Q: The target is a nonstructural protein from an unclassified Microviridae virus, or possibly one domain of it: MILTIVATRDIKANAFAQPQFVQNIGHYMRAFSDEVNRKDENNLLWKHPEDFEIYELGKYDDNTAEFILHDKPKQLGVATNYVITKQ

The starting antibody Fv, numbered sequentially along each chain, is: VH: EVQLVESGGGVVQPGGSLRLSCAASGFTLSKYDMHWVRQAPGKGLEWVSVILAGIGNMYYADSVKGRFSISRDDSKNSLYLQMNSLRTEDTALYYCAKDREMDYSDSDNDGYVMDVWGQGTTVTVSS VL: QSVLTQPPSASGTPGQRVTISCSGSSSNIGLLGANWYQQLPGTAPKLLIYSNKKRPSGVPDRFSGSKSGTSASLAISGLQSEDEADYYCAAMDDRLRGVFGGGTKLTVL

Modelled complex:
Amino acid sequence: MILTIVATRDIKANAFAQPQFVQNIGHYMRAFSDEVNRKDENNLLWKHPEDFEIYELGKYDDNTAEFILHDKPKQLGVATNYVITKQ
Amino acid sequence: EVQLVESGGGVVQPGGSLRLSCAASGFTLSKYDMHWVRQAPGKGLEWVSVILAGIGNMYYADSVKGRFSISRDDSKNSLYLQMNSLRTEDTALYYCAKDREMDYSDSDNDGYVMDVWGQGTTVTVSS
Amino acid sequence: QSVLTQPPSASGTPGQRVTISCSGSSSNIGLLGANWYQQLPGTAPKLLIYSNKKRPSGVPDRFSGSKSGTSASLAISGLQSEDEADYYCAAMDDRLRGVFGGGTKLTVL
Repeated sequence: MILTIVATRDIKANAFAQPQFVQNIGHYMRAFSDEVNRKDENNLLWKHPEDFEIYELGKYDDNTAEFILHDKPKQLGVATNYVITKQ
Repeated sequence: EVQLVESGGGVVQPGGSLRLSCAASGFTLSKYDMHWVRQAPGKGLEWVSVILAGIGNMYYADSVKGRFSISRDDSKNSLYLQMNSLRTEDTALYYCAKDREMDYSDSDNDGYVMDVWGQGTTVTVSS
Repeated sequence: QSVLTQPPSASGTPGQRVTISCSGSSSNIGLLGANWYQQLPGTAPKLLIYSNKKRPSGVPDRFSGSKSGTSASLAISGLQSEDEADYYCAAMDDRLRGVFGGGTKLTVL
């Protein structure tokens, strides 16, 4: 199975969070968009979406343990793209 | 049998408002992403809006953002499109479409896949 | 201007193979791939190809799809008169919005 390696970037800290391995990148993007809109005082994605981006770093083959990394992180989106518009 | 039936189309003047409805049968509407897609006479398809399954995040095409509002009523198993500040370029046949069932274990299950469409309801915006 | 670019028309004779191109970008086709919809005259669109190359139940195997980078292609082999229709490529972009190509009118000569 080929997994996708994804990570969130904190723009202010200029740092990437611990990466995740996901089966479905569309599902990951939807789950990320849900978290951006989850109202919680402890949820920085909701409080400060302008500080976060999501990236694809590469692929991982769980049959061979092979990593196929991109030359540079590939940006998947910016958290502010997913903030729902108020009426 | 999965079925979508749009209604609420009509003739309105520029600046007017109209509310479209889409009655769903054969499935639970809130379990699927639901779309509005329009087609102006003699033109191609234009995606208008989506409401996502679950908590119901809503996204819009730039051409309608701020004027149109998608919503659903789970108790009536129905999707709605509130259209305000209508313009002549909003004249179109409006389709309701259901996205497929998501299988998040499938690495090929990417993006939107509109597998069931209604027959549309006509909106005409003219003076 | 459509975000996804298709030729406005295509044609072929019965039995031929026809391809329809769709050019996108890294923020749509290059991100999450492409789907194809068929619209017969006077009818609602119908899903033809999803996830670049998969066929839903009831779609003949003479319809096939492919993706290369930021572009997608629909191929119709063994062309038949009932294939005369409008064909749309579609994608989801990096803002969770749907996008359609401008459509290709296929004429069967």

A: Every structure and binding outcome here comes from computation, and nothing has been measured.

Q: The first variant pairs heavy-chain D33H with light-chain L32H. D33 forms a salt bridge with target R30, and L32 rests against target I25 and M29. What happens?

A: It is a far poorer predicted binder than the start, with no reliable placement on the target. Histidine lacks both aspartate's negative charge and leucine's nonpolar character, so either mutation could be responsible.

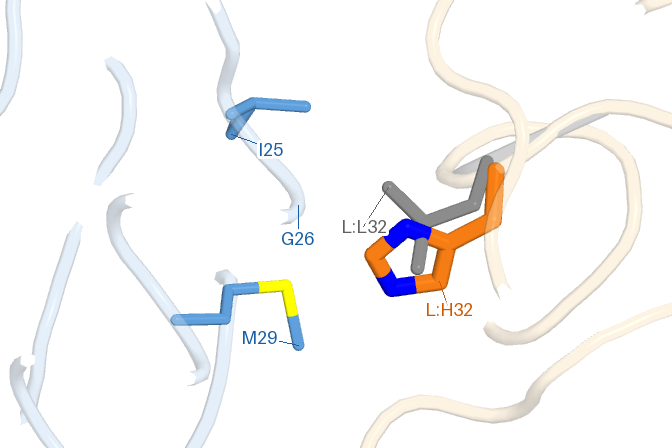
Light-chain L32H is overlaid on the earlier design's pose near target I25, G26 and M29, with the old side chain gray, the new one orange and the target blue. Dashes in these pictures mark polar contacts in a single prediction; the discussion ignores those that don't recur across predictions.

Q: What about light-chain D94N alone? This CDR-L3 aspartate hydrogen-bonds through its backbone to target Y82.

A: The predicted effect is positive, and the variant becomes the running best. N94 keeps that bond and adds one to the backbone of target L76, although light-chain L31 loses contact with target M29. The likely reason is that asparagine's amide can donate a hydrogen bond to a backbone carbonyl, which a charged aspartate cannot.

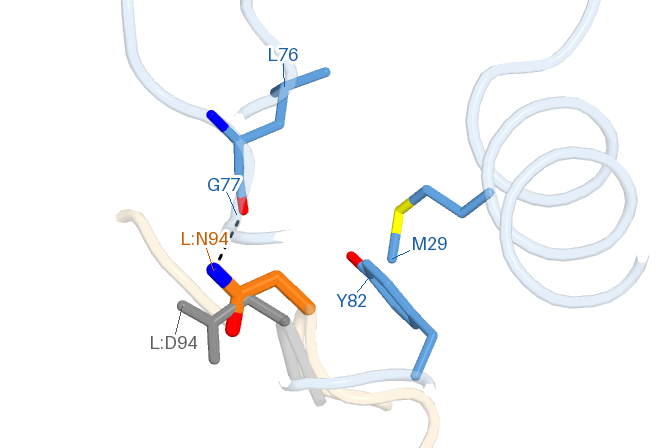
Light-chain D94N is shown with target M29, L76, G77 and Y82.

Q: Next come heavy-chain D103Q and light-chain N94Y. D103, in CDR-H3, only grazes target N24, while N94 has its bonds to target L76 and Y82.

A: Together they are expected to hurt badly, and the complex cannot be modelled with confidence. Tyrosine may be too bulky to stand in for the small amide beside the target backbone, but D103Q could contribute too.

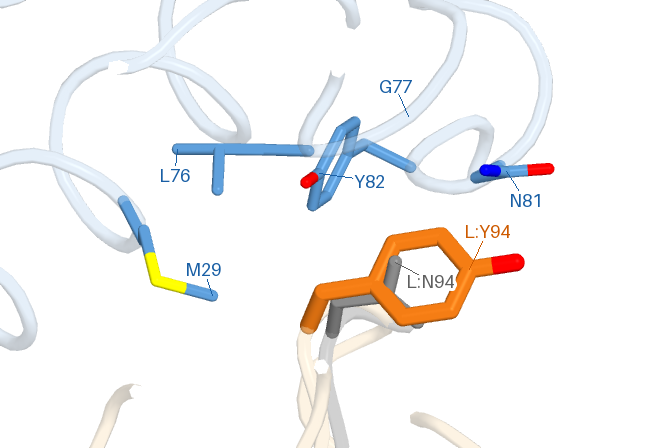
Light-chain N94Y appears with target M29, L76, G77, N81 and Y82.

Q: Light-chain L31, in CDR-L1, lies against target L76. How does L31P fare?

A: It is a much poorer predicted binder than the running best. Proline still touches target L76, and heavy-chain D110 gains a hydrogen bond to the backbone of target I25, but light-chain L96 loses target M29. Proline's ring restricts the backbone, so it may reshape the loop and disturb the neighboring nonpolar packing.

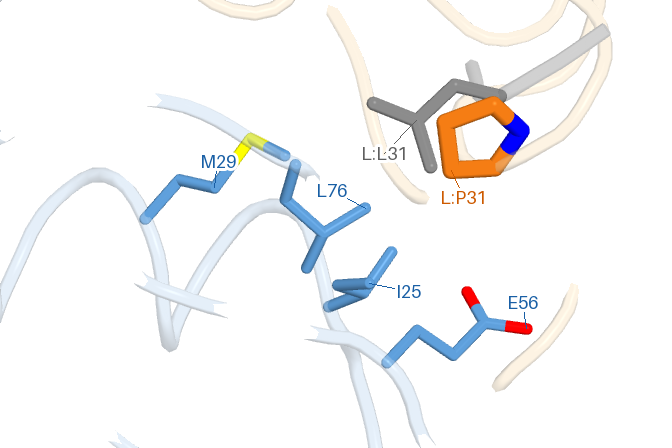
Light-chain L31P is shown among target I25, M29, E56 and L76.

Q: And heavy-chain N57K with light-chain D93K? N57, in CDR-H2, hydrogen-bonds to target D34 and leans on target I84. D93 just brushes target M29.

A: The predicted effect is strongly negative, and no dependable pose emerges. Lysine might seem a natural partner for target D34, but its long chain may not fit where asparagine does. The pair also adds considerable positive charge to a binder that faces target R30.

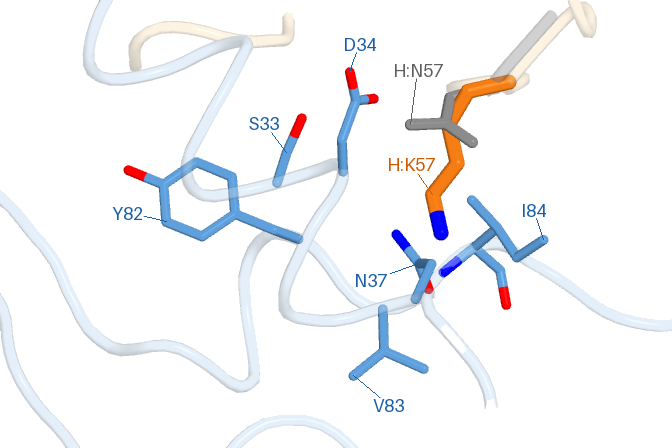
Heavy-chain N57K is overlaid on the earlier design's pose near target S33, D34, N37 and I84.

Q: What do heavy-chain D33E and N109D do? D33, in CDR-H1, has the salt bridge to target R30, and N109, in CDR-H3, bonds through its backbone to target N24.

A: They give a better predicted binder, and both are carried forward in the new running best. E33 keeps the salt bridge and also packs against target R30, while D109 keeps the backbone bond. Heavy-chain D110 gains a backbone hydrogen bond to that arginine, and light-chain M92 settles against it. Glutamate's extra reach plausibly helps enclose it, though the two mutations cannot be credited separately.

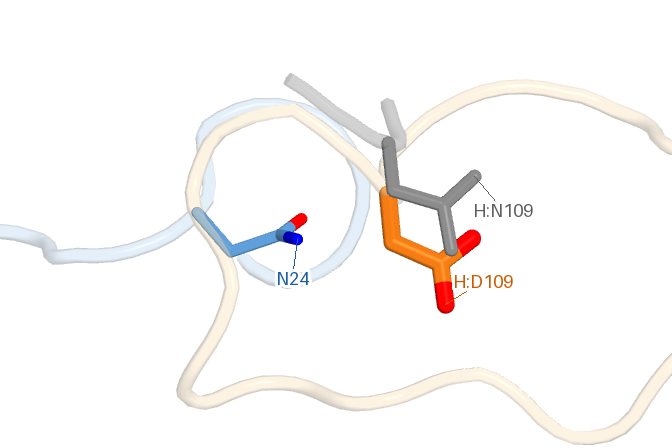
Heavy-chain N109D is shown beside target N24.

Q: Now take heavy-chain Y104T with light-chain L96F. Y104 sits against target H27, and L96 against target M29 and Y82.

A: This combination is expected to hurt. T104 still touches target H27, F96 extends its contacts to target R30 and S33, and heavy-chain N57 and Y59 gain hydrogen bonds to target S33. These additions do not explain the decline. Threonine may cover the histidine less well than an aromatic ring, or phenylalanine may crowd the target helix.

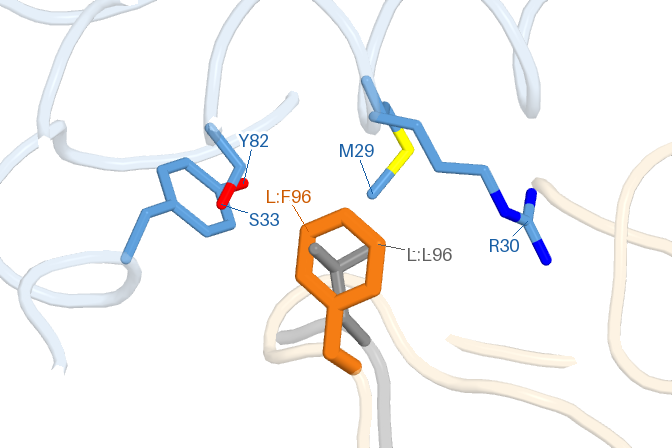
Light-chain L96F appears with target M29, R30, S33 and Y82.

Q: How about heavy-chain N57A and M102I? N57 contacts target D34 and I84, and M102 lies along target R30.

A: The variant is a poorer predicted binder than the running best. A57 retains target I84 but cannot form the side-chain hydrogen bond to target D34, and I102 stays against target R30. Heavy-chain Y59 gains a bond to target S33, and heavy-chain G111 a backbone bond to target R30. The lost bond is a plausible cost, as is exchanging flexible methionine for branched isoleucine.

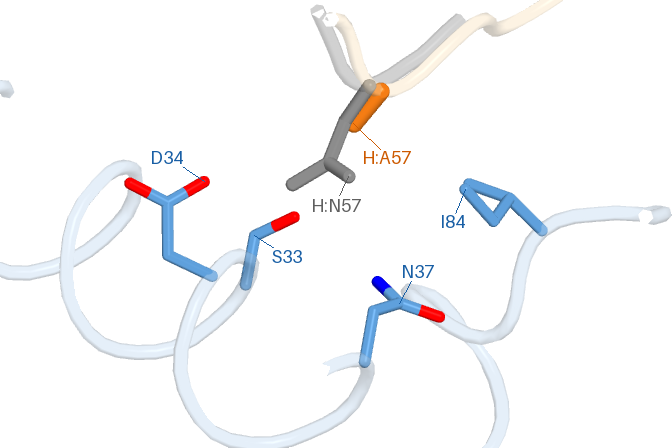
Heavy-chain N57A is shown with target S33, D34, N37 and I84.

Q: Heavy-chain D110 touches target I25 and bonds through its backbone to target R30, while light-chain L32 rests on target M29. What follows from D110Y with L32I?

A: The predicted effect is negative. Y110 keeps the backbone bond and spreads over target N24, I25 and G26, and new bonds link heavy-chain N57 to target S33 and heavy-chain S105 to target Q23. However, I32 hardly reaches target M29. That weakened packing may outweigh the gains, or tyrosine may simply be too large here.

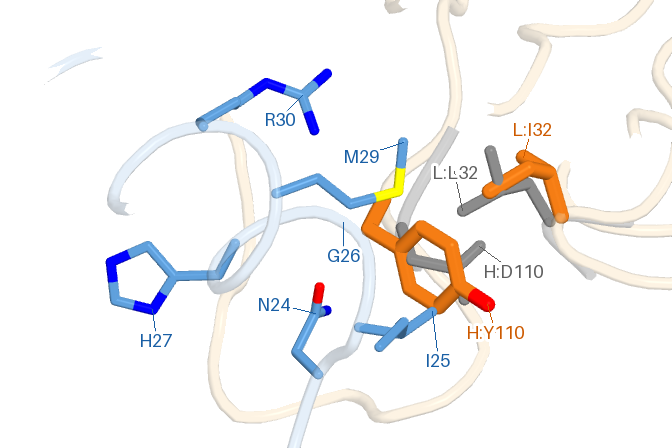
Heavy-chain D110Y and light-chain L32I are shown with target N24, I25, G26, H27, M29 and R30.

Q: What of heavy-chain N57H and Y112D? N57 has its hydrogen bond to target D34 and its contact with target I84, and Y112 only skims target R30.

A: They make a far poorer predicted binder. H57 presses against target D34, N37 and I84 without the hydrogen bond, and light-chain L31 loses target L76. D112 remains at the fringe of target R30 and forms no salt bridge. Besides the missing bond, removing tyrosine might deprive CDR-H3 of internal support.

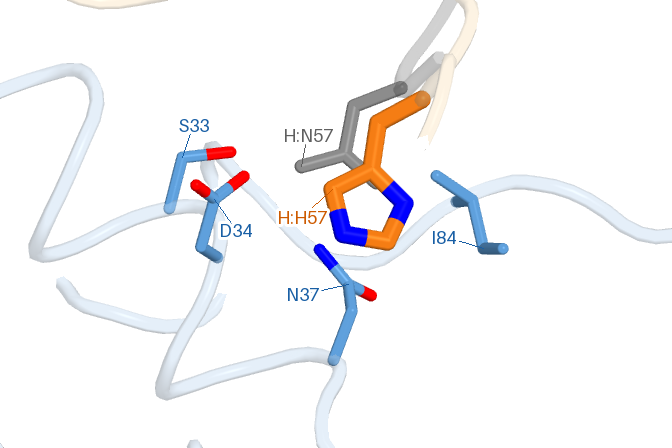
Heavy-chain N57H appears with target S33, D34, N37 and I84.

Q: Consider heavy-chain S105G with light-chain L31I. S105 makes glancing contact with target Q23, and in the running best L31 touches target I25 and L76.

A: The pair is expected to hurt. G105 has no lasting target contact, and I31 keeps target L76 but loses I25. Light-chain N94 gains a backbone bond to target N81, yet light-chain L96 lets go of target M29, as it does with L31P. Leucine's shape seems to matter for this nonpolar cluster, though glycine may also loosen CDR-H3.

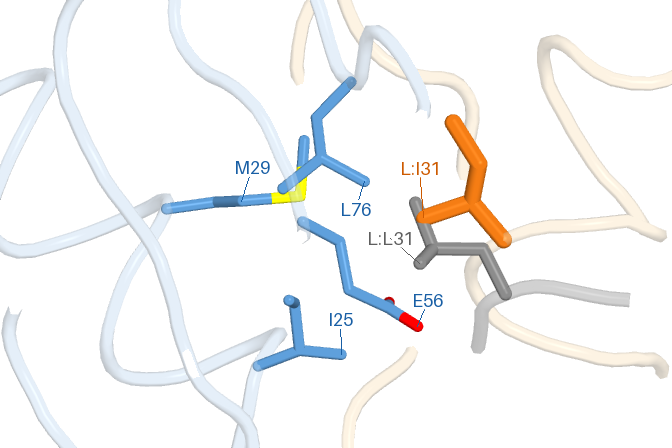
Light-chain L31I is shown among target I25, M29, E56 and L76.

Q: And light-chain L31H/L96H? The first leucine covers target I25 and L76, the second target M29 and Y82.

A: The predicted effect is negative and large. H96 keeps its partners and hydrogen-bonds to target S33, but H31 scarcely reaches target L76. Light-chain L32 loses target M29, light-chain N94 its bond to target L76, and heavy-chain D109 its bond to target N24. New heavy-chain contacts with target Q23, G26 and K86 do not compensate. Polar rings probably suit this hydrophobic patch poorly.

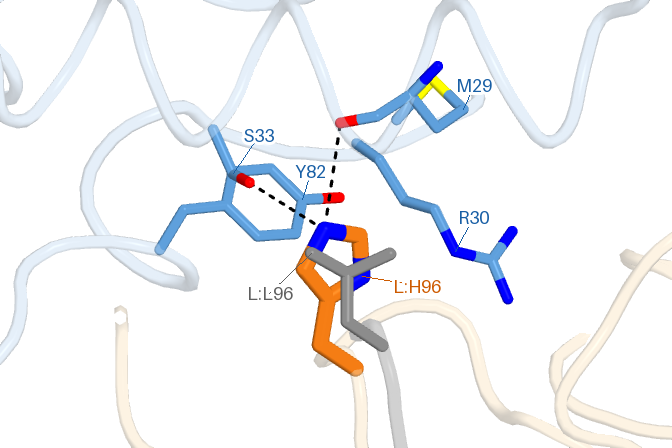
Light-chain L96H appears with target M29, R30, S33 and Y82.

Q: What happens with heavy-chain G111N and light-chain L96M? G111 is at the edge of target R30, and L96 sits on target M29 and Y82.

A: This is a much poorer predicted binder, and the contacts do not show why. N111 still only grazes target R30, M96 adds that arginine to leucine's partners, and heavy-chain Y59 gains target I84. The loop may need glycine's backbone freedom, or methionine may fit less snugly than leucine.

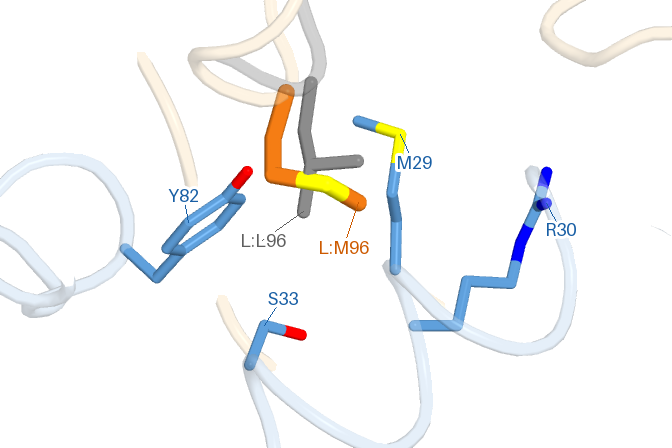
Light-chain L96M is shown with target M29, R30, S33 and Y82.

Q: Next is heavy-chain E33H/S107L. E33 packs against target R30 and forms a salt bridge with it, while S107 lightly touches target Q23 and N24.

A: It is expected to hurt greatly, and the binder has no trustworthy placement. Both variants with histidine at heavy-chain position 33 end this way, which suggests that the acid helps anchor the complex, although each carries another mutation.

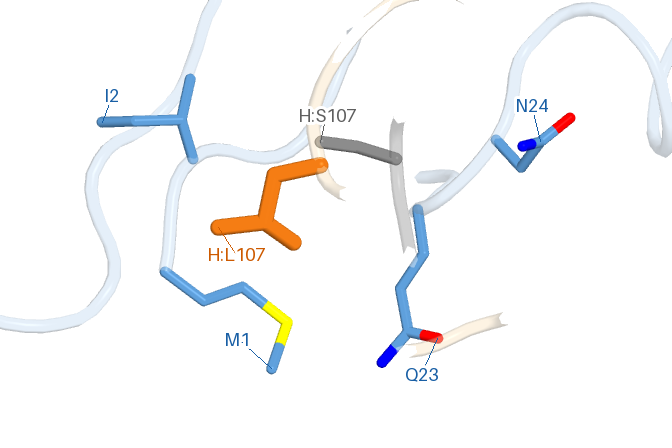
Heavy-chain S107L appears with target M1, I2, Q23 and N24.

Q: How does heavy-chain D99E/D110N fare? D99, in CDR-H3, has no consistent target contact. D110 touches target I25 and has a backbone bond to target R30.

A: The predicted effect is positive, and this becomes the running best. E99 forms its own salt bridge with target R30. N110 keeps the backbone bond and shifts to target G26, packing against it and hydrogen-bonding to its backbone. Heavy-chain Y104 gains target N24, while light-chain M92 loses target R30. A longer acid and an amide donor both look useful, but neither is tested alone.

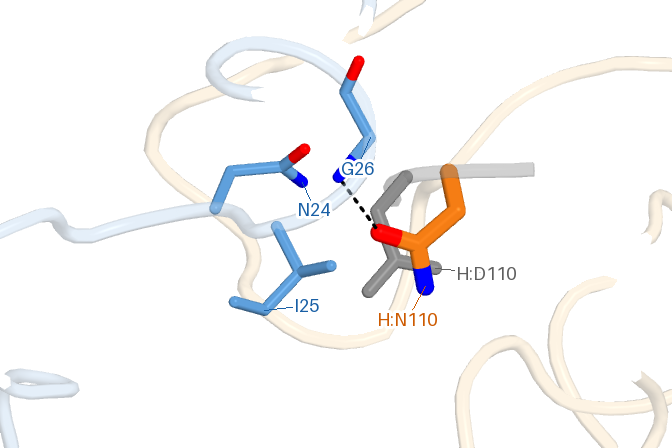
Heavy-chain D110N is shown with target N24, I25 and G26.

Q: What about heavy-chain I55N/D106S? I55, in CDR-H2, rests against target D34, and D106 bonds through its backbone to target N24.

A: It is a poorer predicted binder than the running best. N55 trades packing for a hydrogen bond to target D34, and S106 keeps the backbone bond, so the contacts offer no clear explanation. The aspartate may contribute through its charge or by shaping the loop.

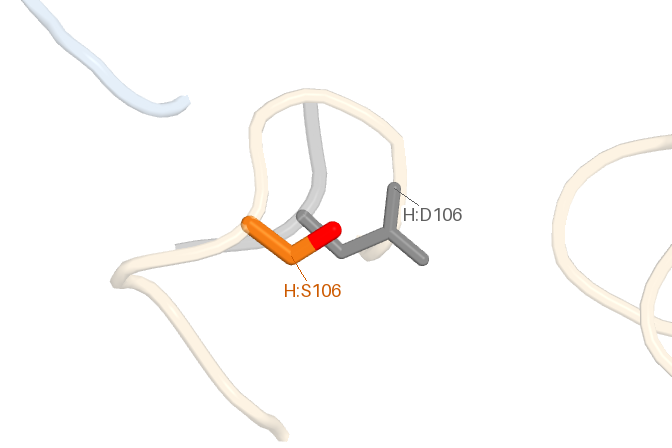
Heavy-chain D106S is shown with no target residue near enough to be drawn.

Q: And heavy-chain I55N/M58P? I55 again starts against target D34, and M58 makes only slight contact with target I84.

A: Predicted binding is about unchanged, so the running best stays. N55 again bonds to target D34 and P58 packs against target I84, while heavy-chain Y104 loses target N24. Either I55N is roughly neutral and D106S accounts for the previous decline, or M58P offsets a cost of I55N.

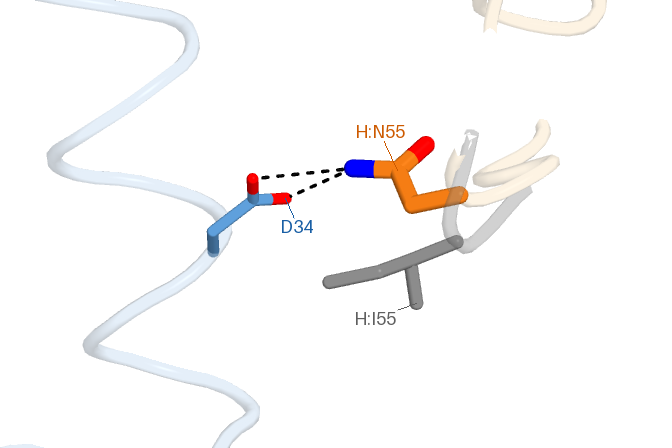
Heavy-chain I55N is shown beside target D34.

Q: Which design is best overall?

A: The one carrying heavy-chain D33E/D99E/N109D/D110N and light-chain D94N. It is a far better predicted binder than the start, with a confidently modelled interface: VH: EVQLVESGGGVVQPGGSLRLSCAASGFTLSKYEMHWVRQAPGKGLEWVSVILAGIGNMYYADSVKGRFSISRDDSKNSLYLQMNSLRTEDTALYYCAKEREMDYSDSDDNGYVMDVWGQGTTVTVSS VL: QSVLTQPPSASGTPGQRVTISCSGSSSNIGLLGANWYQQLPGTAPKLLIYSNKKRPSGVPDRFSGSKSGTSASLAISGLQSEDEADYYCAAMDNRLRGVFGGGTKLTVL

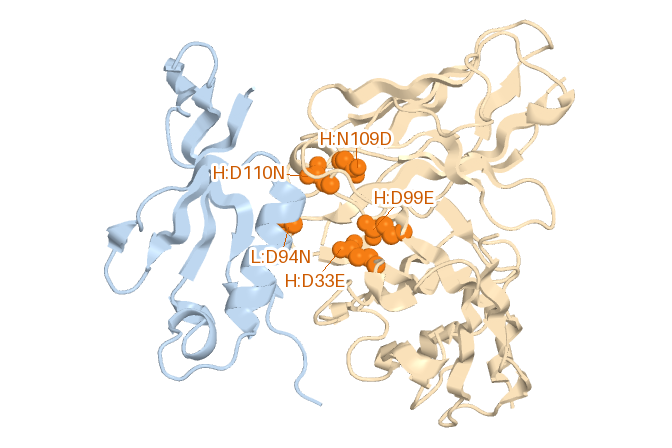
The whole final complex is shown with the target pale blue, the binder pale orange and the side chains that differ from the start as orange spheres.

Q: What does this target want from a binder?

A: The predictions favor surrounding target R30, on its helix, with glutamates at heavy-chain 33 and 99 and with heavy-chain M102 alongside. They also favor small amides that bond to target backbone: light-chain N94 at L76 and heavy-chain N110 at G26. Heavy-chain N57 supplies a hydrogen bond to target D34, the backbones of heavy-chain D106 and D109 hold target N24, and heavy-chain Y104 and Y59 cover target H27 and Y82, respectively. The nonpolar patch of target I25, M29, L76 and Y82 is best met by leucines at light-chain 31, 32 and 96.

The predictions disfavor proline at light-chain 31. With less certainty, because those mutations come in pairs, they also argue against otherwise replacing these leucines, removing the acid at heavy-chain 33, changing heavy-chain N57 or putting a bulky ring at light-chain 94. Extra contacts alone are a poor guide, since several variants gain them and are still poorer predicted binders.